Student: The target is adenylate kinase from Ditrysia, possibly just one domain of it: MGCFYSRGLEEDLVYDMSPIRHLPVIFVNGVPGAGNQTVAQTISSITGYTMIRPGELVRAEAAKDTARGRLIADKLHAQEDIPEQLTVDLIKEAMLTQQEAKGFILVGFPKNPRMSNMFNRQVKWPEKIVALEVDNEVAATRLQNKLSELGRPESEINAARQIVREAAHKVKNVHKRFGGHVVTLDSSGNPKALATTLKEILSDTIEKSQKRPESPEPRPPTAVSAPAVAPLAMSSLPPEAPPAPTELADGEK

The starting design is a 67-residue minibinder: MKIKIDPNNPRDFIIAALKFSKNEEDFKEFIKLYGKKSKKGDELLSIIIKFFLQDDDFLEFLYFEKK

Modelled complex:
Amino acid sequence: MGCFYSRGLEEDLVYDMSPIRHLPVIFVNGVPGAGNQTVAQTISSITGYTMIRPGELVRAEAAKDTARGRLIADKLHAQEDIPEQLTVDLIKEAMLTQQEAKGFILVGFPKNPRMSNMFNRQVKWPEKIVALEVDNEVAATRLQNKLSELGRPESEINAARQIVREAAHKVKNVHKRFGGHVVTLDSSGNPKALATTLKEILSDTIEKSQKRPESPEPRPPTAVSAPAVAPLAMSSLPPEAPPAPTELADGEK
Amino acid sequence: MKIKIDPNNPRDFIIAALKFSKNEEDFKEFIKLYGKKSKKGDELLSIIIKFFLQDDDFLEFLYFEKK
């Protein structure tokens, strides 16, 4: 098998995901303005699972003086998409540094079917996808209100509707691929009812994680030479770029 | 003041934005400090804000708390 991603040679990075593959994974995805962070935080409070925020990982990497960081900054400046594999690699690295986690919650992920395919092939299938529903116009209004609060010009405020519409199209195609793994959640609901609903939705996933002290073999001595080109992945903590000042961009502050 | 940041440099501008992203008030200060300093700074600010709005994190809306 000439599979490039399972080799660990110089032509690509190969991550040994076996230490975390037994841990449950939940995706929380919805358009910008749907409340992905708030829902993910609620799930984390219920399950004890660790939140992974891909957007935060990308921004932190962009601040580094590395080839990867410069690539992200260049793509951002050119208003081009970063390679989807780069985002998935950052997620893998974050998961591997937190092997004592009870499970993982990927916030605002996946953004399109290609990212989900990459993650599924390279890591594992998620136990659940919590798909957030909100009227696209409501989500757009929320983004517009935030831009107005930031004093942004009307041209940027008016562009928010297109941002939501494009995201909704991509997210809809993700949901079609997962069928029975998808649970739809109305994210306009009462926060108290949200926690009860999430407990019911996740009951099976929680039971599986409690029964799974599988014997993951701790550290393979195998791939040491391969990860030398990714020093961040194995031993160093992510840089201490100022974390989001709050874990939620809600009124909790 | 400890770090010299050139807001016309894309990477330095990203670093500055991250430093001011602790909360909404800090980010408003970042916008004020860098938004009208130069034409390039204003363009980078627009790009950064659009980038932040596409991810569900610090600047995401407080949908569940505000109704």

Where does it sit?

Tutor: The binder's first helix lies against target A63, A73, L76 and H77, and its second against K146 and L150. The third runs between target L76 and R152, and the loop after it passes G35, N36, G55, R59 and K111. These structures are computed, and every effect comes from a prediction model's scoring of the interface, with no experiment to confirm it.

Student: What does K to R at position 67, the binder's C terminus, do?

Tutor: Predicted binding is essentially unchanged. Neither side chain keeps a steady contact with the target, so the starting design stays.

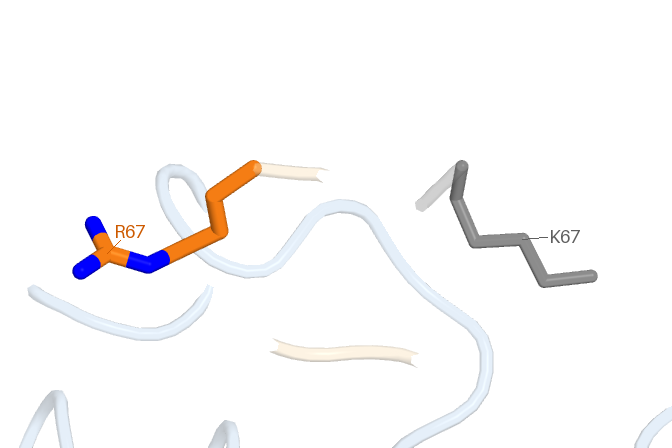
K to R at position 67, with no target residue near enough to draw; close-ups show old side chains in gray, new ones in orange and target residues in blue. Each close-up shows one of several predicted models, with close polar atoms joined by dashes; the description keeps to bonds found in a majority of the models.

Student: And D to F at position 55, just after the third helix?

Tutor: It is predicted to improve binding and becomes the best design so far. The aspartate touches target G55 and forms salt bridges with R59 and K111. Phenylalanine gives up those bridges and lies against P54, G55 and V58. The pose shifts, bringing binder F52 onto target V58 and L76. Covering this nonpolar patch seems to be worth more than the charge pairs.

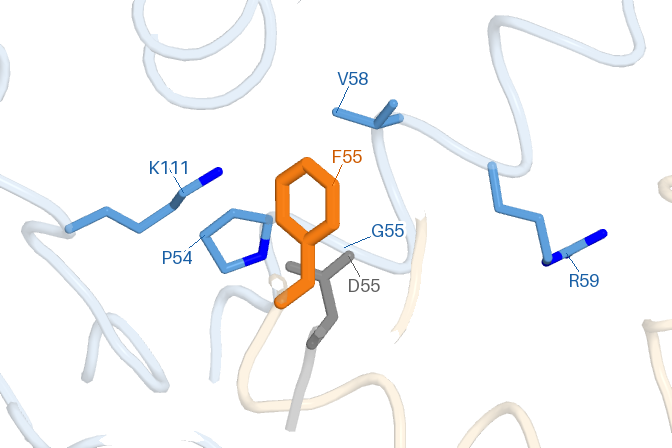
D to F at position 55, with target P54, G55, V58, R59 and K111.

Student: What about I to K at position 31, in the second helix?

Tutor: The modelled interaction gets weaker. Isoleucine rests against target L150, which lysine only grazes, and binder I47 and I48 lose target L76. A charged, flexible side chain is probably a poor partner for that leucine, so isoleucine stays.

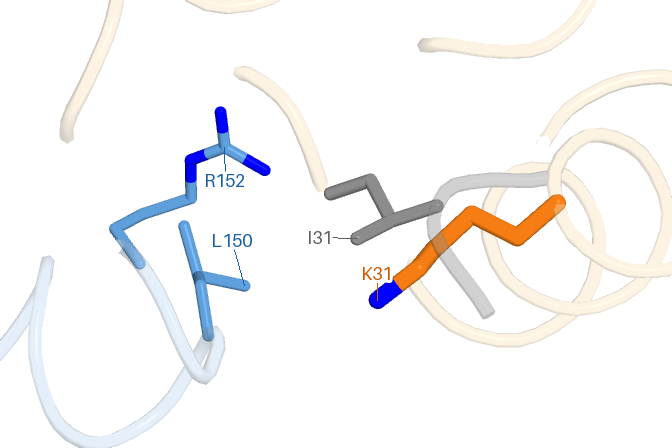
I to K at position 31, with target L150 and R152.

Student: Suppose we combine K to R at position 19, K to R at position 28 and D to R at position 42, one in each helix.

Tutor: That trial is inferior by the score and is dropped. Binder R19 and R28 gain hydrogen bonds to the backbone of target A63 and E149, respectively. However, R42 loses the aspartate's salt bridge and backbone hydrogen bond with target R152. Two arginines may repel there, though no mutation can be blamed alone.

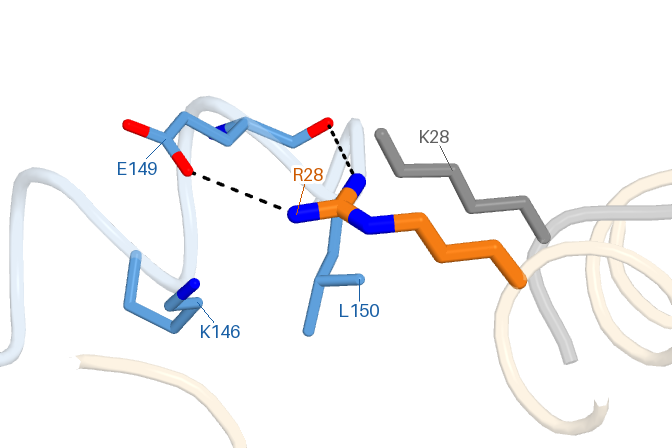
K to R at position 28, with target K146, E149 and L150.

Student: How does L to F at position 62, in the binder's C-terminal loop, fare?

Tutor: Predicted binding is about the same, so leucine stays. It has no steady contact, whereas phenylalanine reaches target G35, T38, R142, S187 and P191. But the pose shifts and binder F52 leaves target V58 and L76, so gains and losses may cancel.

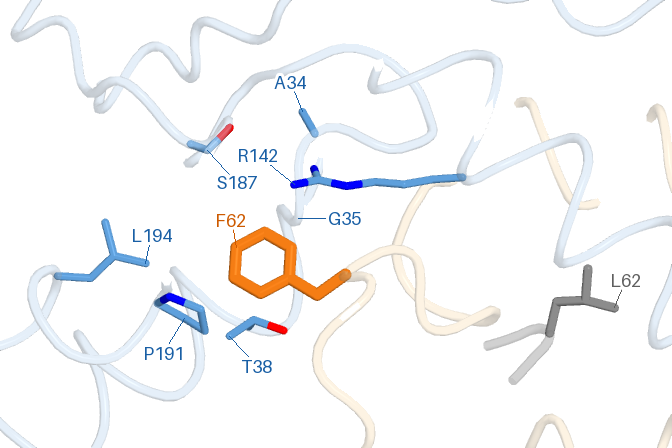
L to F at position 62, with target G35, T38, R142, S187 and P191.

Student: And E to M at position 65, further along?

Tutor: It ties by the score and is not kept. Glutamate only brushes target Q37, and methionine finds no lasting partner.

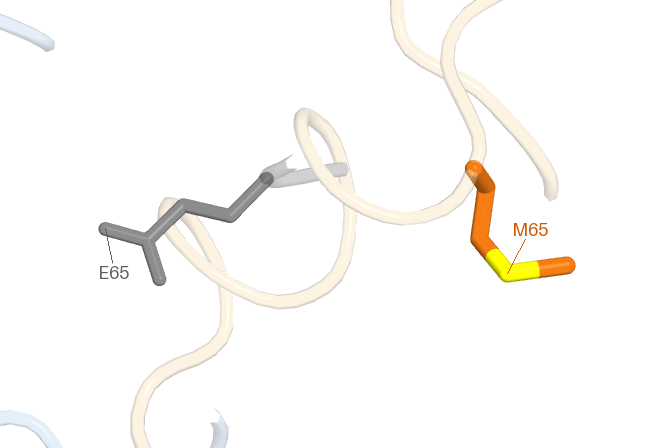
E to M at position 65, with no target residue near enough to draw.

Student: What happens with D to N at position 57, in the same loop?

Tutor: The modelled interaction holds level, and aspartate stays. It makes a salt bridge with target R53 and hydrogen bonds to the backbone of G55 and E56. In a shifted pose, asparagine keeps only the G55 contacts, which suggests the charge is dispensable.

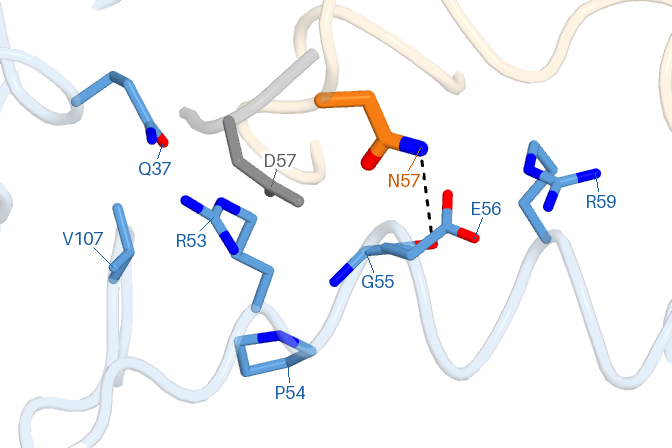
D to N at position 57, with target R53, G55 and E56.

Student: Take S to D at position 46, E to D at position 60 and F to L at position 61 together.

Tutor: Predicted binding is unchanged, and the set is left behind. In the third helix, D46 trades serine's hydrogen bonds with target R152 and E156 for a like charge beside E156. In the loop, D60 adds hydrogen bonds to the backbone of target N36 and Q37, possibly compensating. Position 61 hardly meets the target with either side chain.

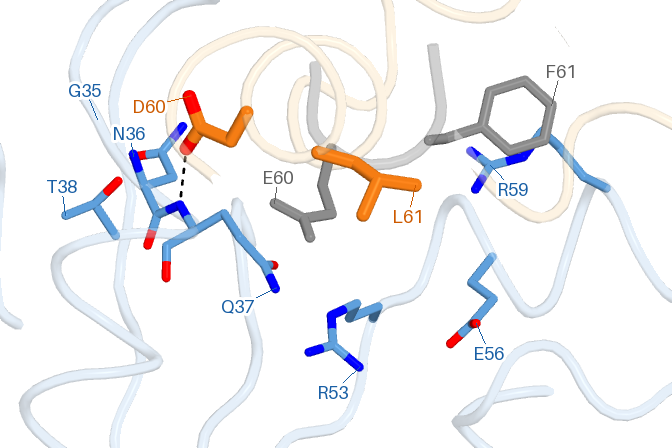
E to D at position 60 and F to L at position 61, with target G35, N36, Q37, R53 and E56.

Student: What about L to D at position 62?

Tutor: This is superior by the score and becomes the best design so far. Where leucine has no steady partner, aspartate just skims target R142, too little to explain the gain. The pose shifts: binder I15 meets target A73, E24 meets K146, and K28 forms a salt bridge with E149, while binder S46 loses its hydrogen bonds. The benefit may come from this rearrangement, though phenylalanine brings some of the same contacts with no net gain.

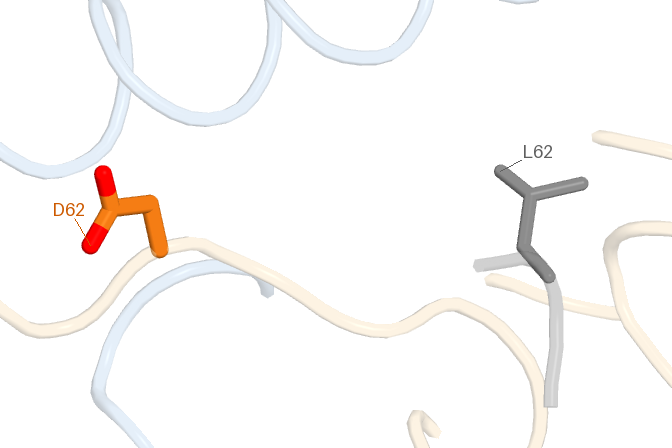
L to D at position 62, with no target residue near enough to draw.

Student: And F to P at position 58, also in the loop?

Tutor: It is predicted to impair binding, so phenylalanine stays. The ring lies against target R59, which proline scarcely reaches. Binder F51 also loses R59, and binder D57 loses target G55. Proline offers less surface and restricts the backbone, and either could disturb this stretch.

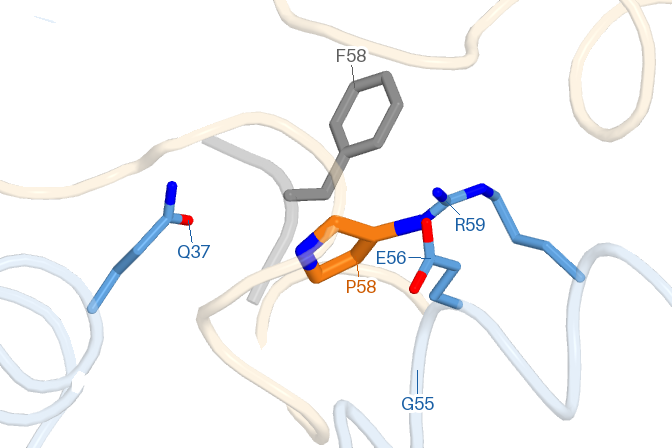
F to P at position 58, with target G55, E56 and R59.

Student: What does D to E at position 42, in the third helix, do?

Tutor: Predicted binding stays much the same, and the mutation is not adopted. Glutamate keeps both the salt bridge and the backbone hydrogen bond with target R152, so the extra length seems tolerated.

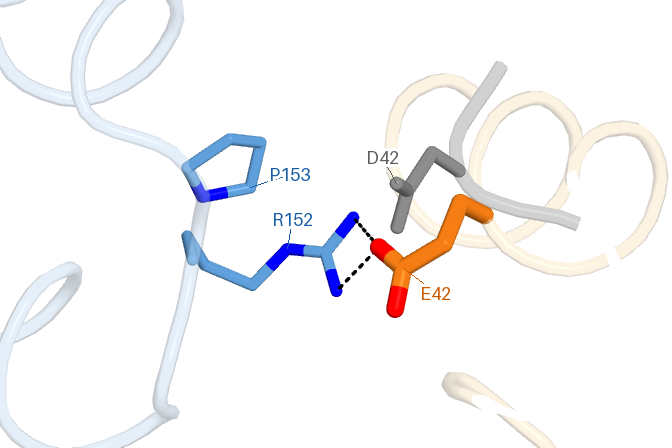
D to E at position 42, with target R152 and P153.

Student: And D to N at position 42?

Tutor: That is also level by the score, so aspartate remains. Asparagine keeps the backbone bond and replaces the salt bridge with a hydrogen bond to target R152. A neutral polar partner apparently suffices.

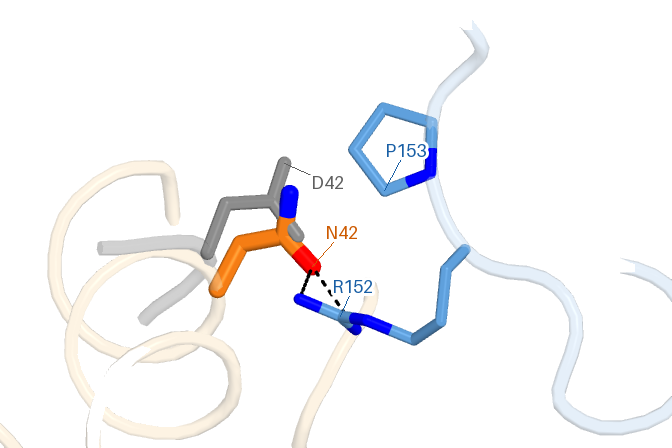
D to N at position 42, with target R152 and P153.

Student: How about I to V at position 15, L to I at position 53 and F to L at position 61?

Tutor: Together they leave predicted binding unchanged and are not kept. In the first helix, valine loosens the contact with target A73. In the third, isoleucine touches P32 and L143 just as leucine does. Binder F61 now lies against target G33, R142, L143 and K146, and leucine keeps the latter two while adding P32.

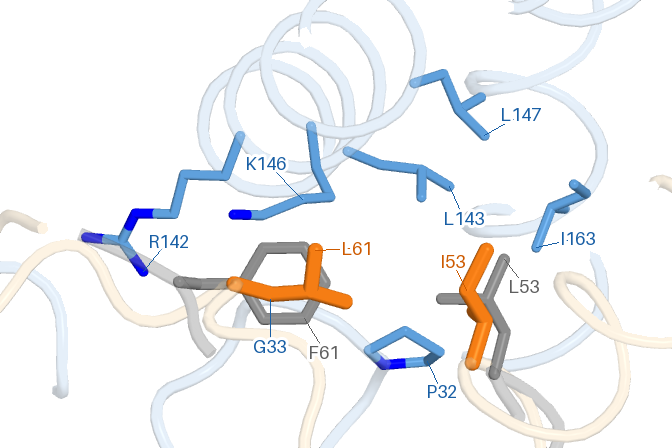
L to I at position 53 and F to L at position 61, with target P32, G33, R142, L143 and K146.

Student: What about F to L at position 61 alone?

Tutor: Predicted binding is reduced, so phenylalanine stays. Leucine keeps target G33, L143 and K146 but loses R142, suggesting that the larger ring fills this spot better. Both level trials containing this mutation include other changes, and in the earlier one position 61 is hardly engaged. A mutation's effect can depend on its setting.

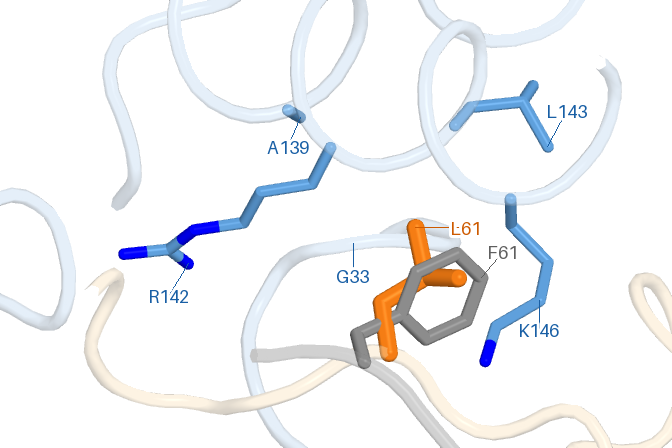
F to L at position 61, with target G33, R142, L143 and K146.

Student: Consider K to E at position 22, F to M at position 55 and F to S at position 64, all in loops.

Tutor: The modelled interaction gets stronger, making this the best design so far. Binder E22 comes faintly within reach of target R59, where lysine has no steady contact. M55 keeps G55 but gives up P54, V58 and K111, and S64 lets go of P191. Elsewhere, binder I14 gains target A73, the S21 backbone bonds to R59, and S46 bonds to R152. An acid may suit the surroundings of R59, but the mutated residues' contacts do not explain the gain, and none earns the credit alone.

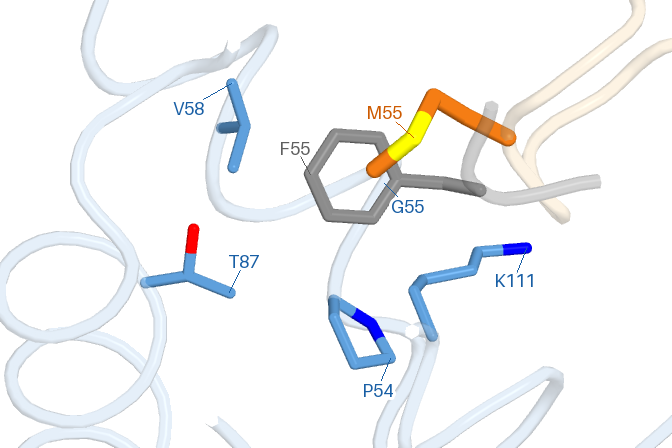
F to M at position 55, with target P54, G55, V58 and K111.

Student: What follows from I to Q at position 49, in the third helix?

Tutor: Predicted binding is sharply reduced, and isoleucine stays. It lies against target R152, whereas glutamine touches L147 instead, and binder D42 and S46 both lose hydrogen bonds to R152. An arginine has a nonpolar stem as well as a charged tip, and isoleucine may hold that stem in place for those partners.

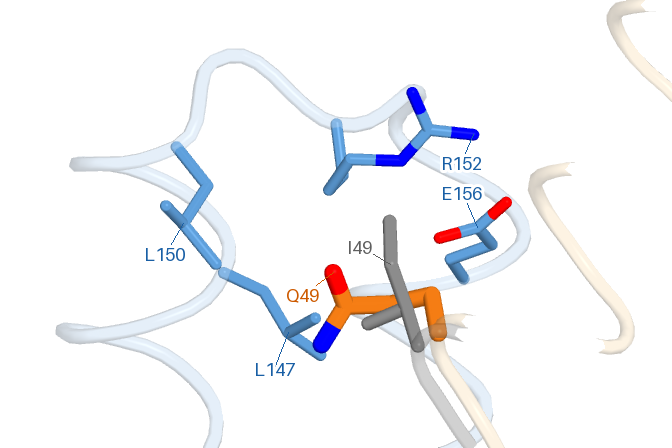
I to Q at position 49, with target L147, L150, R152 and E156.

Student: And D to N at position 56, in the loop beyond?

Tutor: The modelled interaction is about as strong as before, so aspartate stays. It hydrogen bonds to target N36, touches V107 and forms a salt bridge with K111. Asparagine instead bonds to the backbone of G30 and touches P32 and N36, apparently an even trade.

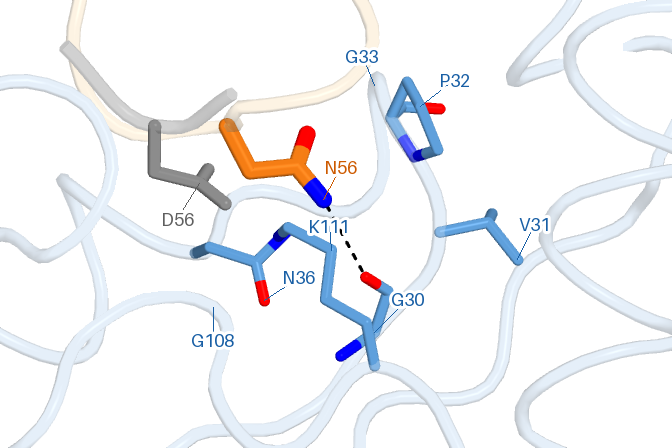
D to N at position 56, with target G30, P32, N36 and K111.

Student: Which design is best overall?

Tutor: The one carrying K to E at position 22, D to M at position 55 by way of phenylalanine, L to D at position 62 and F to S at position 64. It is far superior to the start by the score, and its predicted interface is confident.

Its sequence is: MKIKIDPNNPRDFIIAALKFSENEEDFKEFIKLYGKKSKKGDELLSIIIKFFLQMDDFLEFDYSEKK

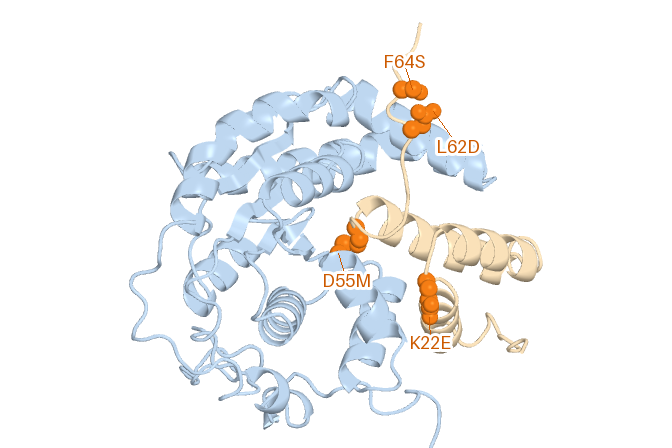
The final complex, with the target in pale blue, the binder in pale orange and side chains that differ from the start as orange spheres.

Student: So what does this target want from a binder?

Tutor: The predictions favor nonpolar side chains at a few places: binder I49 against target R152, I31 against L150, F58 against R59, and F61 among G33, R142, L143 and K146. Binder I14, I47 and F51 also cover target L76, though no trial mutates them. Position 55 does better with phenylalanine than aspartate, and methionine serves in the final combination. Aspartate is the best residue tried at position 62, despite little direct contact.

Positions 42, 56 and 57 take an acid or a neutral amide about equally well, so their salt bridges appear optional. The predictions argue most strongly against glutamine at position 49, and also against lysine at 31, proline at 58 and leucine alone at 61. Arginine at 42, facing target R152, is suspect, though it is only tried with other mutations.